Q: The target is a MIF4G domain-containing protein from Protostomia.

Target sequence: MITDKSSAAYQRIAWKALKKSIHGYINKVNTSNIGIIARELLHDDIVRGRGLLCKSLIQAQAASPTFTNVYAALVAVINSKFPNIGELLLKRISGATFIAHLVNQRVAHEILALEILTLLVESPTDDSVEVAISFLKESGQKLTEVSSKGINAIFEMLRNILHEGKLEKRIQYMIEVMFQIRKDGFKDHAAIIEELDIVEEEDQFTHLITLDDVKATNSEDVLNVFKFDDKYEENEGKI

Starting binder: SNEEIEDLMERYLDIFERRVDGDDDDDDDEDDKEFLKKFNMRTFRRALFQWAAAMGEEGLDRFYDILERFLDVLRRR

Predicted starting complex, target first:
């Protein structure tokens, strides 16, 4: 058994254990256990393992997109304690649905959502409008609450796109359905379900970032590589 | 500075609005072409959202006013 916590051999074993622990928690999280999972993750050295955590969340979301709201709520809890980890994740994700739920949880500011929507509708195509509608289904209730002027402007863009009639009929129908969803007040498209409304408003940390910020994260990739840390024992105790 | 950035945004919006309204004044058109060689609508959108992020919550009312004008230009082009 290696007992010298400053040795390179001990730190490699501890790193592998941390990686396994993080992946295990992310793979089993759901609406019923998220409170316990968040607490257990916060007891791990997730500051040191922040790259492992972000990678695991991104991979899990891609593998199980229907759990995106669960992963975003878990991020909201971690971000309330360690805002730099929330920022790292935001800079590394590329999935519009994951961003939508991070906006719902107030991890990301609504201007990021508006930037994404503006980009998607400014030079509309069948694909870009379909993604915009999917994003609005996930975040539209939240955006109506916090960005009424911005979301109204986006819907006026969609109305113009529908009026021009240049897109496929399937996409035109999707726009019409989206207007009905808005008219119904997003009743069947809740931004946050009660089980996932965990972080109190005073504990929330909201990142004001833009799409350009997501493109500036290459230096963080080195954080996924095991490193010898002569202060490992001290850092381990900070959680 | 925020004042200088806002003035630049207003200047670009004025140009964009004139172009979608079909203004064909030769003097304005030549000045607009030279100015737009350095800055276009795609670059304007990116700069607008960067500015919003830098201002924080206190500047968002002004940001929304500019965003609404920009999206109106996009609808009318």
């Amino acid at each position: 058994m290696i007992t010298d916590k400053s040795s390179a051999a001990y730190q490699r074993i501890a790193w592998k254990a941390l990686k396994k622990s993080i992946h295990g928690y992310i793979n089993k999280v759901n609406t019923s256990n998220i409170g316990i999972i968040a607490r257990e993750l916060l007891h791990d050295d997730i500051v040191r393992g922040r790259g492992l955590l972000c990678k695991s969340l991104i991979q899990a979301q891609a593998a199980s997109p229907t759990f995106t709201n669960v992963y975003a709520a878990l991020v909201a809890v971690i971000n309330s304690k360690f805002p730099n980890i929330g920022e790292l994740l935001l800079k590394r994700i590329s999935g519009a649905t994951f961003i939508a739920h991070l906006v719902n949880q107030r991890v990301a500011h609504e201007i990021l959502a508006l930037e994404i929507l503006t980009l998607l509708v400014e030079s509309p195509t069948d694909d870009s409008v379909e993604v915009a509608i999917s994003f609005l289904k996930e975040s539209g209730q939240k955006l109506t609450e916090v960005s009424s002027k911005g979301i109204n402007a986006i819907f006026e863009m969609l109305r113009n796109i529908l009026h021009e009639g240049k897109l496929e009929k399937r996409i035109q129908y999707m726009i019409e359905v989206m207007f009905q969803i808005r008219k119904d007040g997003f009743k069947d498209h809740a931004a946050i379900i009660e089980e996932l409304d965990i972080v109190e408003e005073e504990d929330q940390f909201t990142h004001l970032i833009t799409l350009d910020d997501v493109k500036a994260t290459n230096s963080e990739d080195v954080l996924n590589v095991f490193k010898f840390d002569d202060k490992y024992e001290e850092n381990e105790g900070k959680i | 500075s925020n004042e200088e950035i806002e003035d630049l945004m207003e200047r670009y919006l004025d140009i964009f609005e004139r172009r979608v309204d079909g203004d064909d004044d030769d003097d304005d058109d030549e000045d607009d072409k030279e100015f737009l060689k350095k800055f276009n609508m795609r670059t304007f959108r990116r700069a607008l959202f960067q500015w919003a992020a830098a201002m924080g919550e206190e500047g968002l009312d002004r940001f929304y006013d500019i965003l609404e004008r920009f999206l109106d230009v996009l609808r009318r082009r």

A: All structures and binding effects here are computed, not measured.

Q: The first trial is R45M+G56S. Binder Arg45 lies against target Thr118 and Leu119 and forms a salt bridge with Glu122; binder Gly56 grazes target Leu208. Which way does binding move?

A: Downward, in the prediction. Methionine keeps the Thr118 and Leu119 contacts but loses Glu122. The missing charge pair is a likely cause, though serine may contribute.

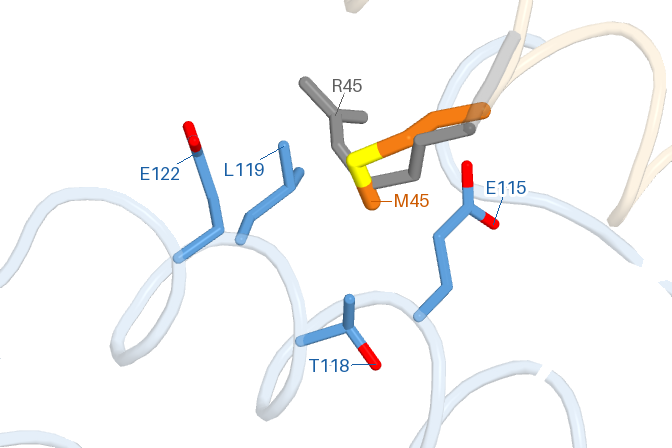
R45M, with the old side chain gray, the new one orange, and target Glu115, Thr118, Leu119 and Glu122 blue. Here and below, any dashes link polar atoms that lie close in one sampled model; the discussion ignores those that don't recur across predictions.

Q: Binder Gln50 hydrogen-bonds to target Asp212, and binder Glu68 brushes target Lys149. What is the impact of Q50F+E68N?

A: Negligible, the model suggests. Phenylalanine loses the hydrogen bond, and both new side chains only skim the target. New packing elsewhere may compensate.

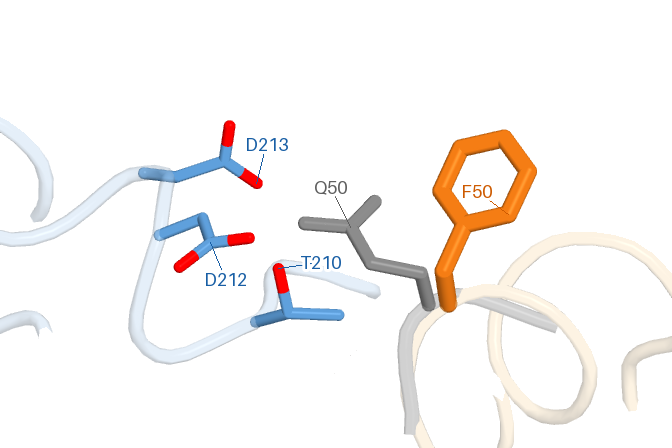
Q50F beside target Thr210, Asp212 and Asp213.

Q: Binder Leu71 rests on target Ala153 and Met157, while Gly56 hardly reaches target Leu208. Would binding suffer with G56E+L71F?

A: No, predicted binding improves, making this the reference for further swaps. Glutamate packs against Leu208, and phenylalanine adds target Thr118 and Ile154. Fuller packing probably helps, but neither swap is isolated.

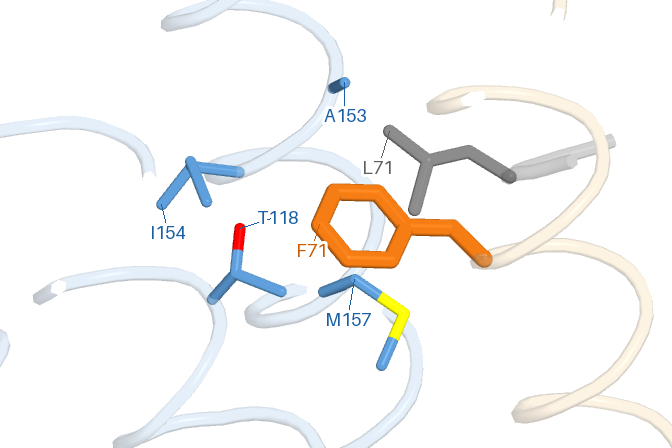
L71F among target Thr118, Ala153, Ile154 and Met157.

Q: Binder Arg45 and Arg46 pair with target Glu122 and Asp212. Binder Phe49 covers target Ile111, Leu114, Glu115 and Thr118, and binder Tyr64 hydrogen-bonds to target Ser147. Does R45F+R46A+F49W+Y64R hold on as well?

A: No, it is predicted to hold far less well, with no reliable bound arrangement. Removing both salt bridges while changing two aromatic contacts may be too much.

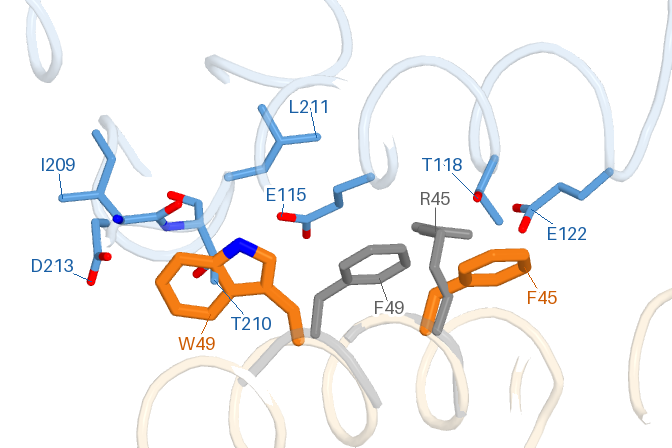
F49W and R45F laid onto the earlier pose, near target Glu115, Thr118, Glu122 and Thr210.

Q: Binder Arg42 has no stable contact, and binder Arg75 leans on target Met157 and Asn160. Does R42Q+R75Q strengthen binding?

A: No, modelled binding stays about the same, and the reference stands. Gln75 keeps both contacts, suggesting they need no positive charge.

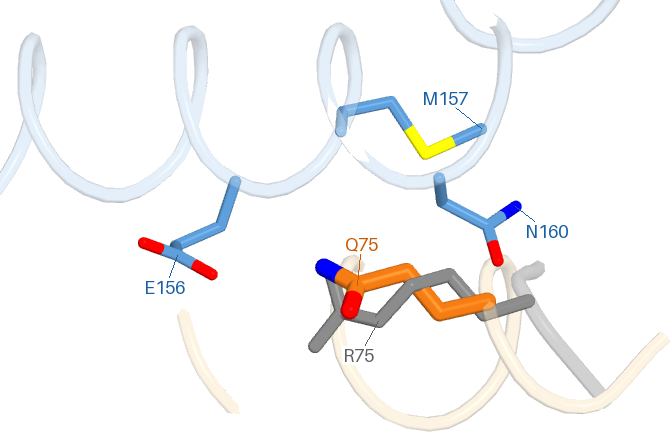
R75Q beside target Glu156, Met157 and Asn160.

Q: Binder Arg46 pairs with target Asp212, and binder Leu74 sits against target Glu122 and Met157. Which way does R46Y+L74F move binding?

A: Sharply downward, by prediction. Tyrosine touches Asp212 without a salt bridge, and phenylalanine only grazes Met157. Lost charge pairing, poorer fit or both could be responsible.

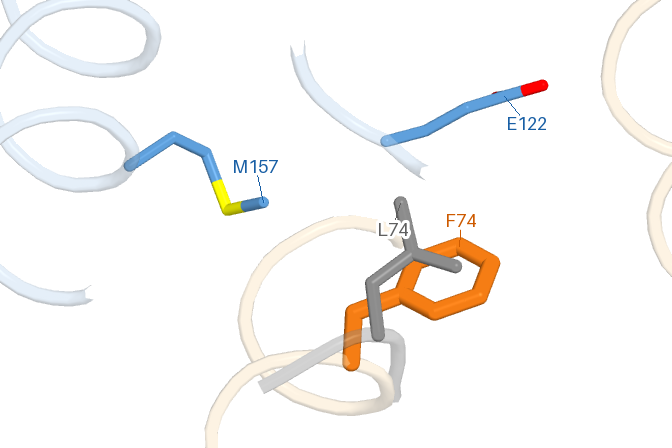
L74F beside target Glu122 and Met157.

Q: What is the impact of R45N+F71L? It alters the binder's salt bridge to target Glu122 and its ring against target Thr118, Ala153, Ile154 and Met157.

A: Negligible in the model, so the reference stays. Leucine gives up Thr118 and Ile154, while asparagine hydrogen-bonds to Glu122, perhaps standing in for the salt bridge.

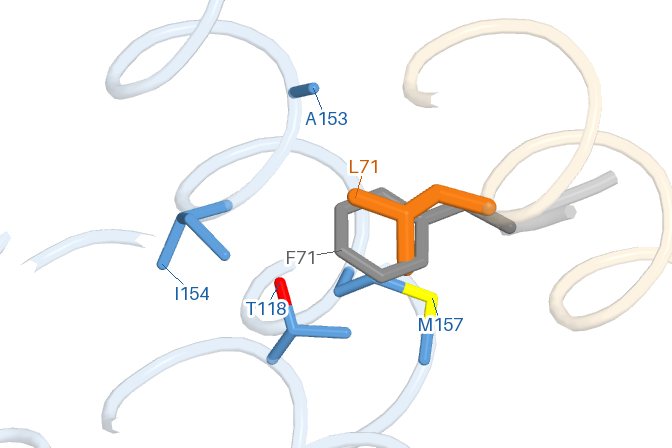
F71L among target Thr118, Ala153, Ile154 and Met157.

Q: Would binding suffer if those same contacts were altered by R45A+F71H?

A: Yes, predicted binding suffers badly. Alanine scarcely reaches target Glu122; histidine hydrogen-bonds to target Thr118 but loses Ile154 and Met157. Glu122 probably misses its polar partner, and a polar ring may suit that greasy patch poorly.

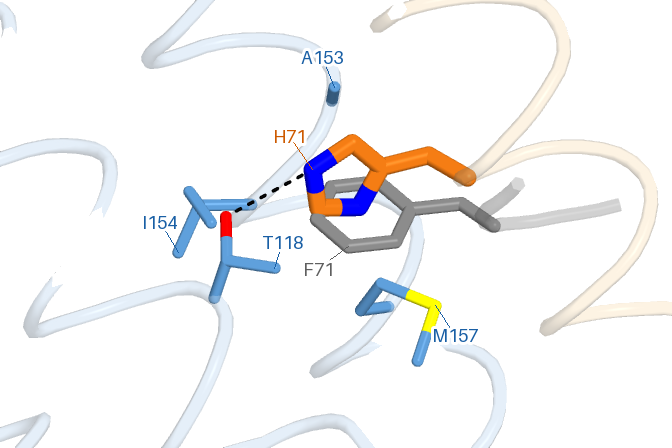
F71H among target Thr118, Ala153, Ile154 and Met157.

Q: Binder Phe16 has no stable target contact. Binder Met41 meets target Glu122, Gln50 hydrogen-bonds to target Thr210 and Asp212, and Phe70 meets target Thr118. Does F16E+M41Q+Q50N+F70Y hold on as well?

A: Yes, and even better, the model predicts, so it becomes the reference. Binder Tyr70 hydrogen-bonds to target Glu122, Asn50 keeps both polar partners, Gln41 makes only glancing contact and Glu16 none. The new hydroxyl is a plausible contributor, though credit cannot be divided.

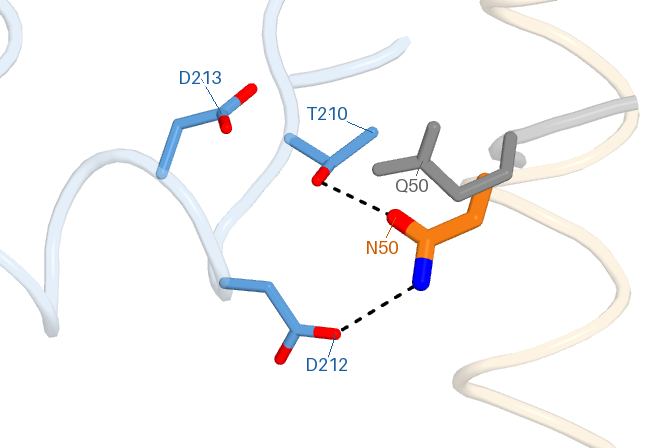
Q50N beside target Thr210, Asp212 and Asp213.

Q: Binder Leu67 brushes target Thr118, and Tyr70 now bonds to target Glu122. Does L67K+Y70W strengthen binding?

A: No, expected binding gets much weaker, and the binder's placement is uncertain. Lysine may bury a charge, while tryptophan adds bulk and lacks the hydroxyl.

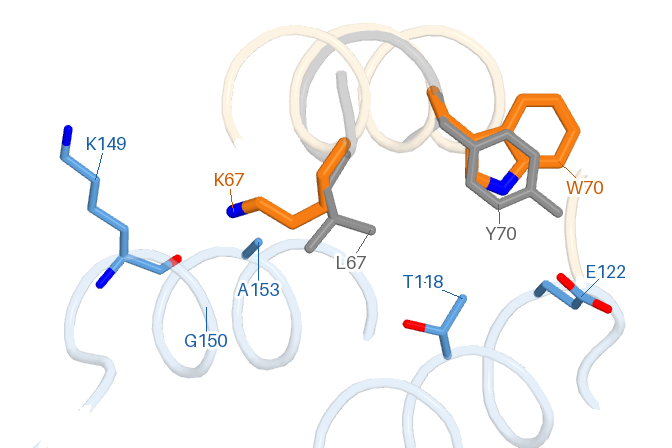
L67K+Y70W laid onto the earlier pose, near target Thr118, Glu122, Lys149, Gly150 and Ala153.

Q: Binder Asp27 has no lasting contact, and binder Glu56 rests on target Leu208. Which way do the loop swaps D27A+E56G move binding?

A: Neither way, in the prediction, and the reference is unchanged. Glycine mostly loses Leu208, but binder Glu57 gains a hydrogen bond to target His109, possibly offsetting that.

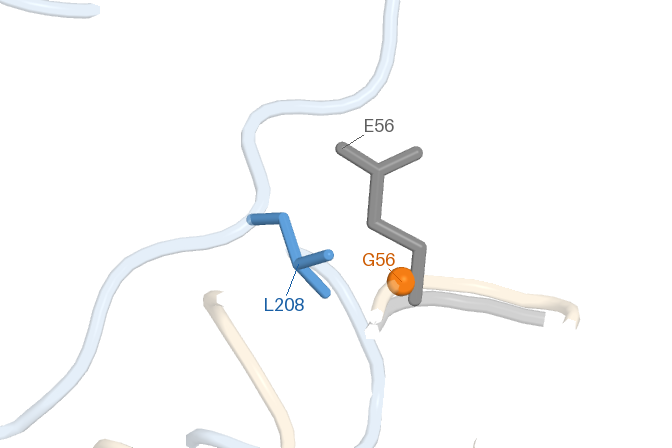
E56G beside target Leu208.

Q: Binder Ala52 sits on target Ile111, and Ala53 skims target Ile111, Leu208 and Thr210. Binder Tyr70 and Phe71 engage target Glu122 and the Met157 patch. What is the impact of A52W+A53L+Y70H+F71V?

A: Strongly negative, says the model, which finds no convincing complex. Larger side chains may crowd the alanine sites, while valine may underfill its patch.

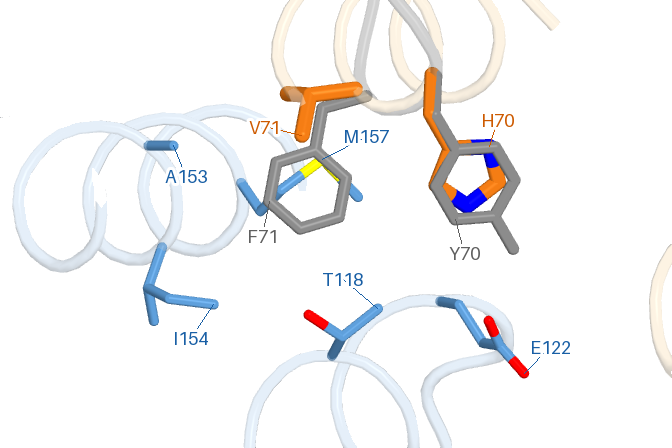
F71V and Y70H laid onto the earlier pose, near target Thr118, Glu122, Ala153, Ile154 and Met157.

Q: Binder Phe49 lies along the target helix from Ile111 to Thr118, while binder Arg77 has no steady partner. Would binding suffer with F49Y+R77Q?

A: No, it is predicted to hold steady, and the reference remains. Tyrosine keeps the packing and hydrogen-bonds to target Thr118 and the Leu114 backbone; glutamine brushes target Glu164. The new bonds may merely repay the cost of taking a hydroxyl out of water.

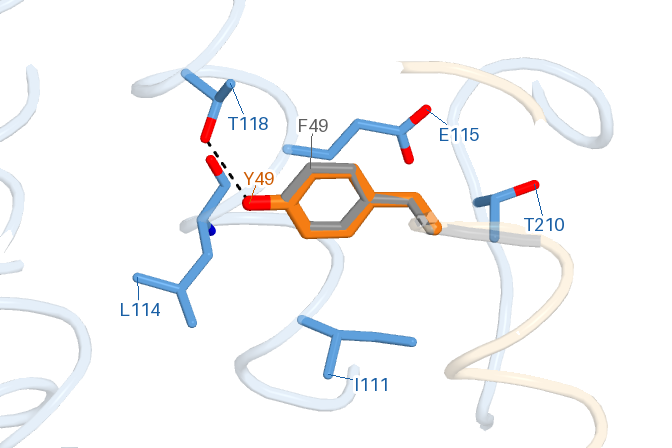
F49Y among target Ile111, Leu114, Glu115, Thr118 and Thr210.

Q: Binder Ala52 and Glu56 contact target Ile111 and Leu208, respectively. Does A52L+E56D hold on as well?

A: No, its computed hold is far weaker. Leucine still meets Ile111, but the shorter aspartate loses Leu208, and binder Phe63 leaves target Leu114. Since glycine is tolerated at 56, crowding at 52 seems plausible, though aspartate could also hurt.

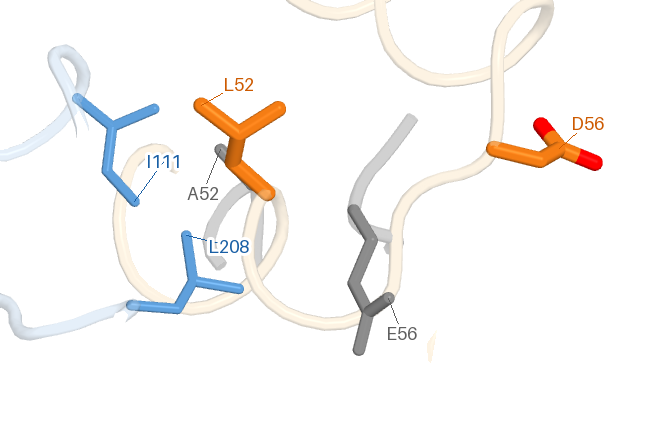
A52L+E56D beside target Ile111 and Leu208.

Q: Binder Arg46 pairs with target Asp212, and binder Ala53 touches the target only lightly. Does R46W+A53G strengthen binding?

A: No, predicted binding weakens. Tryptophan hydrogen-bonds to Asp212, but the salt bridge and binder Asn50's bond to that aspartate disappear. Those losses may matter, and glycine may loosen the helix.

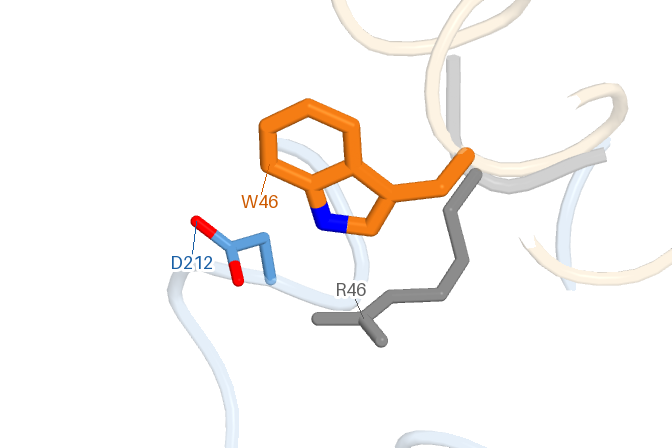
R46W beside target Asp212.

Q: Binder Glu68 grazes target Ala153, and Leu74 lies against target Glu122 and Met157. Which way does E68D+L74P move binding?

A: Steeply downward, in the model. Aspartate still grazes Ala153, but proline makes no stable contact, and binder Arg75 also loses Met157. Proline probably distorts the helix besides removing leucine's packing.

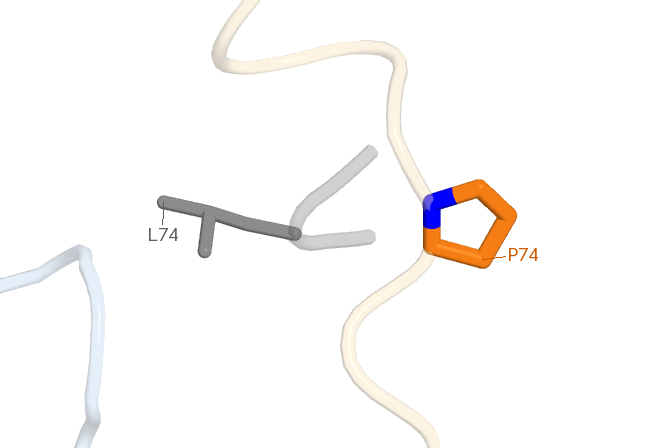
L74P, with the old binder laid onto the new pose.

Q: Binder Phe49 and Phe71 cover the target's Ile111 and Met157 patches, Asn50 bonds to target Thr210 and Asp212, and Tyr70 to target Glu122. What is the impact of F49Y+N50D+Y70I+F71W?

A: Very negative, by prediction, with no dependable placement. F49Y is tolerated in another trial, so suspicion falls on the others: aspartate may repel Asp212, isoleucine cannot hydrogen-bond to Glu122, and tryptophan may be too large.

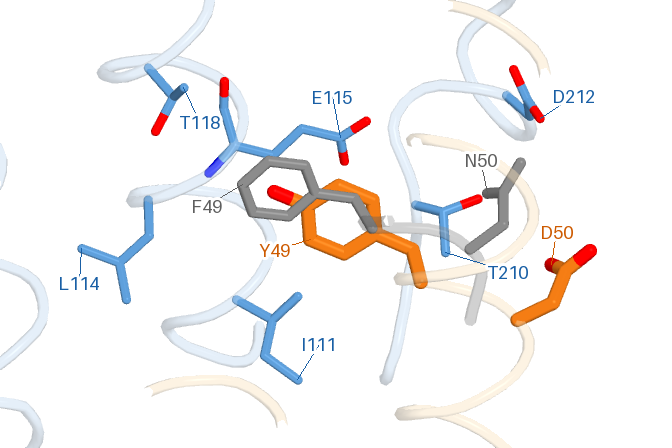
F49Y and N50D near target Ile111, Leu114, Glu115, Thr118, Thr210 and Asp212.

Q: Which design comes out best?

A: The one carrying G56E+L71F and F16E+M41Q+Q50N+F70Y. It has a confidently modelled interface and is predicted to bind far better than the start.

Final binder: SNEEIEDLMERYLDIEERRVDGDDDDDDDEDDKEFLKKFNQRTFRRALFNWAAAMEEEGLDRFYDILERYFDVLRRR

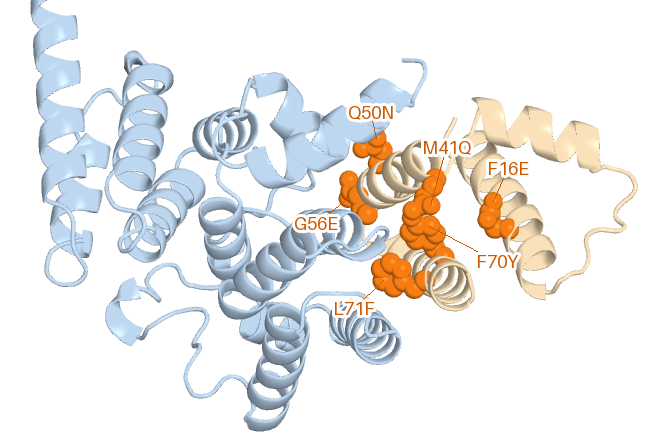
The final complex, with the target pale blue, the binder pale orange and side chains changed from the start as orange spheres.

Q: What does this target want from a binder?

A: The predictions favor a hydrophobic core with polar partners around it. Binder position 49 suits phenylalanine or tyrosine against target Ile111 and Leu114. Around target Met157, binder position 71 suits phenylalanine, with leucine tolerated, and 74 suits leucine. Binder Tyr64 adds contact around target Ser147 and Lys149.

Target Glu122 appears best served by hydrogen-bond donors: arginine or asparagine at binder position 45, and tyrosine at 70. For target Asp212, the predictions favor binder Arg46, with Asn50 alongside.

They disfavor variants with bulk at 52, lysine at 67, histidine, valine or tryptophan at 71, phenylalanine or proline at 74, or an acid at 50. Each of those swaps comes with others, so individual blame remains an inference.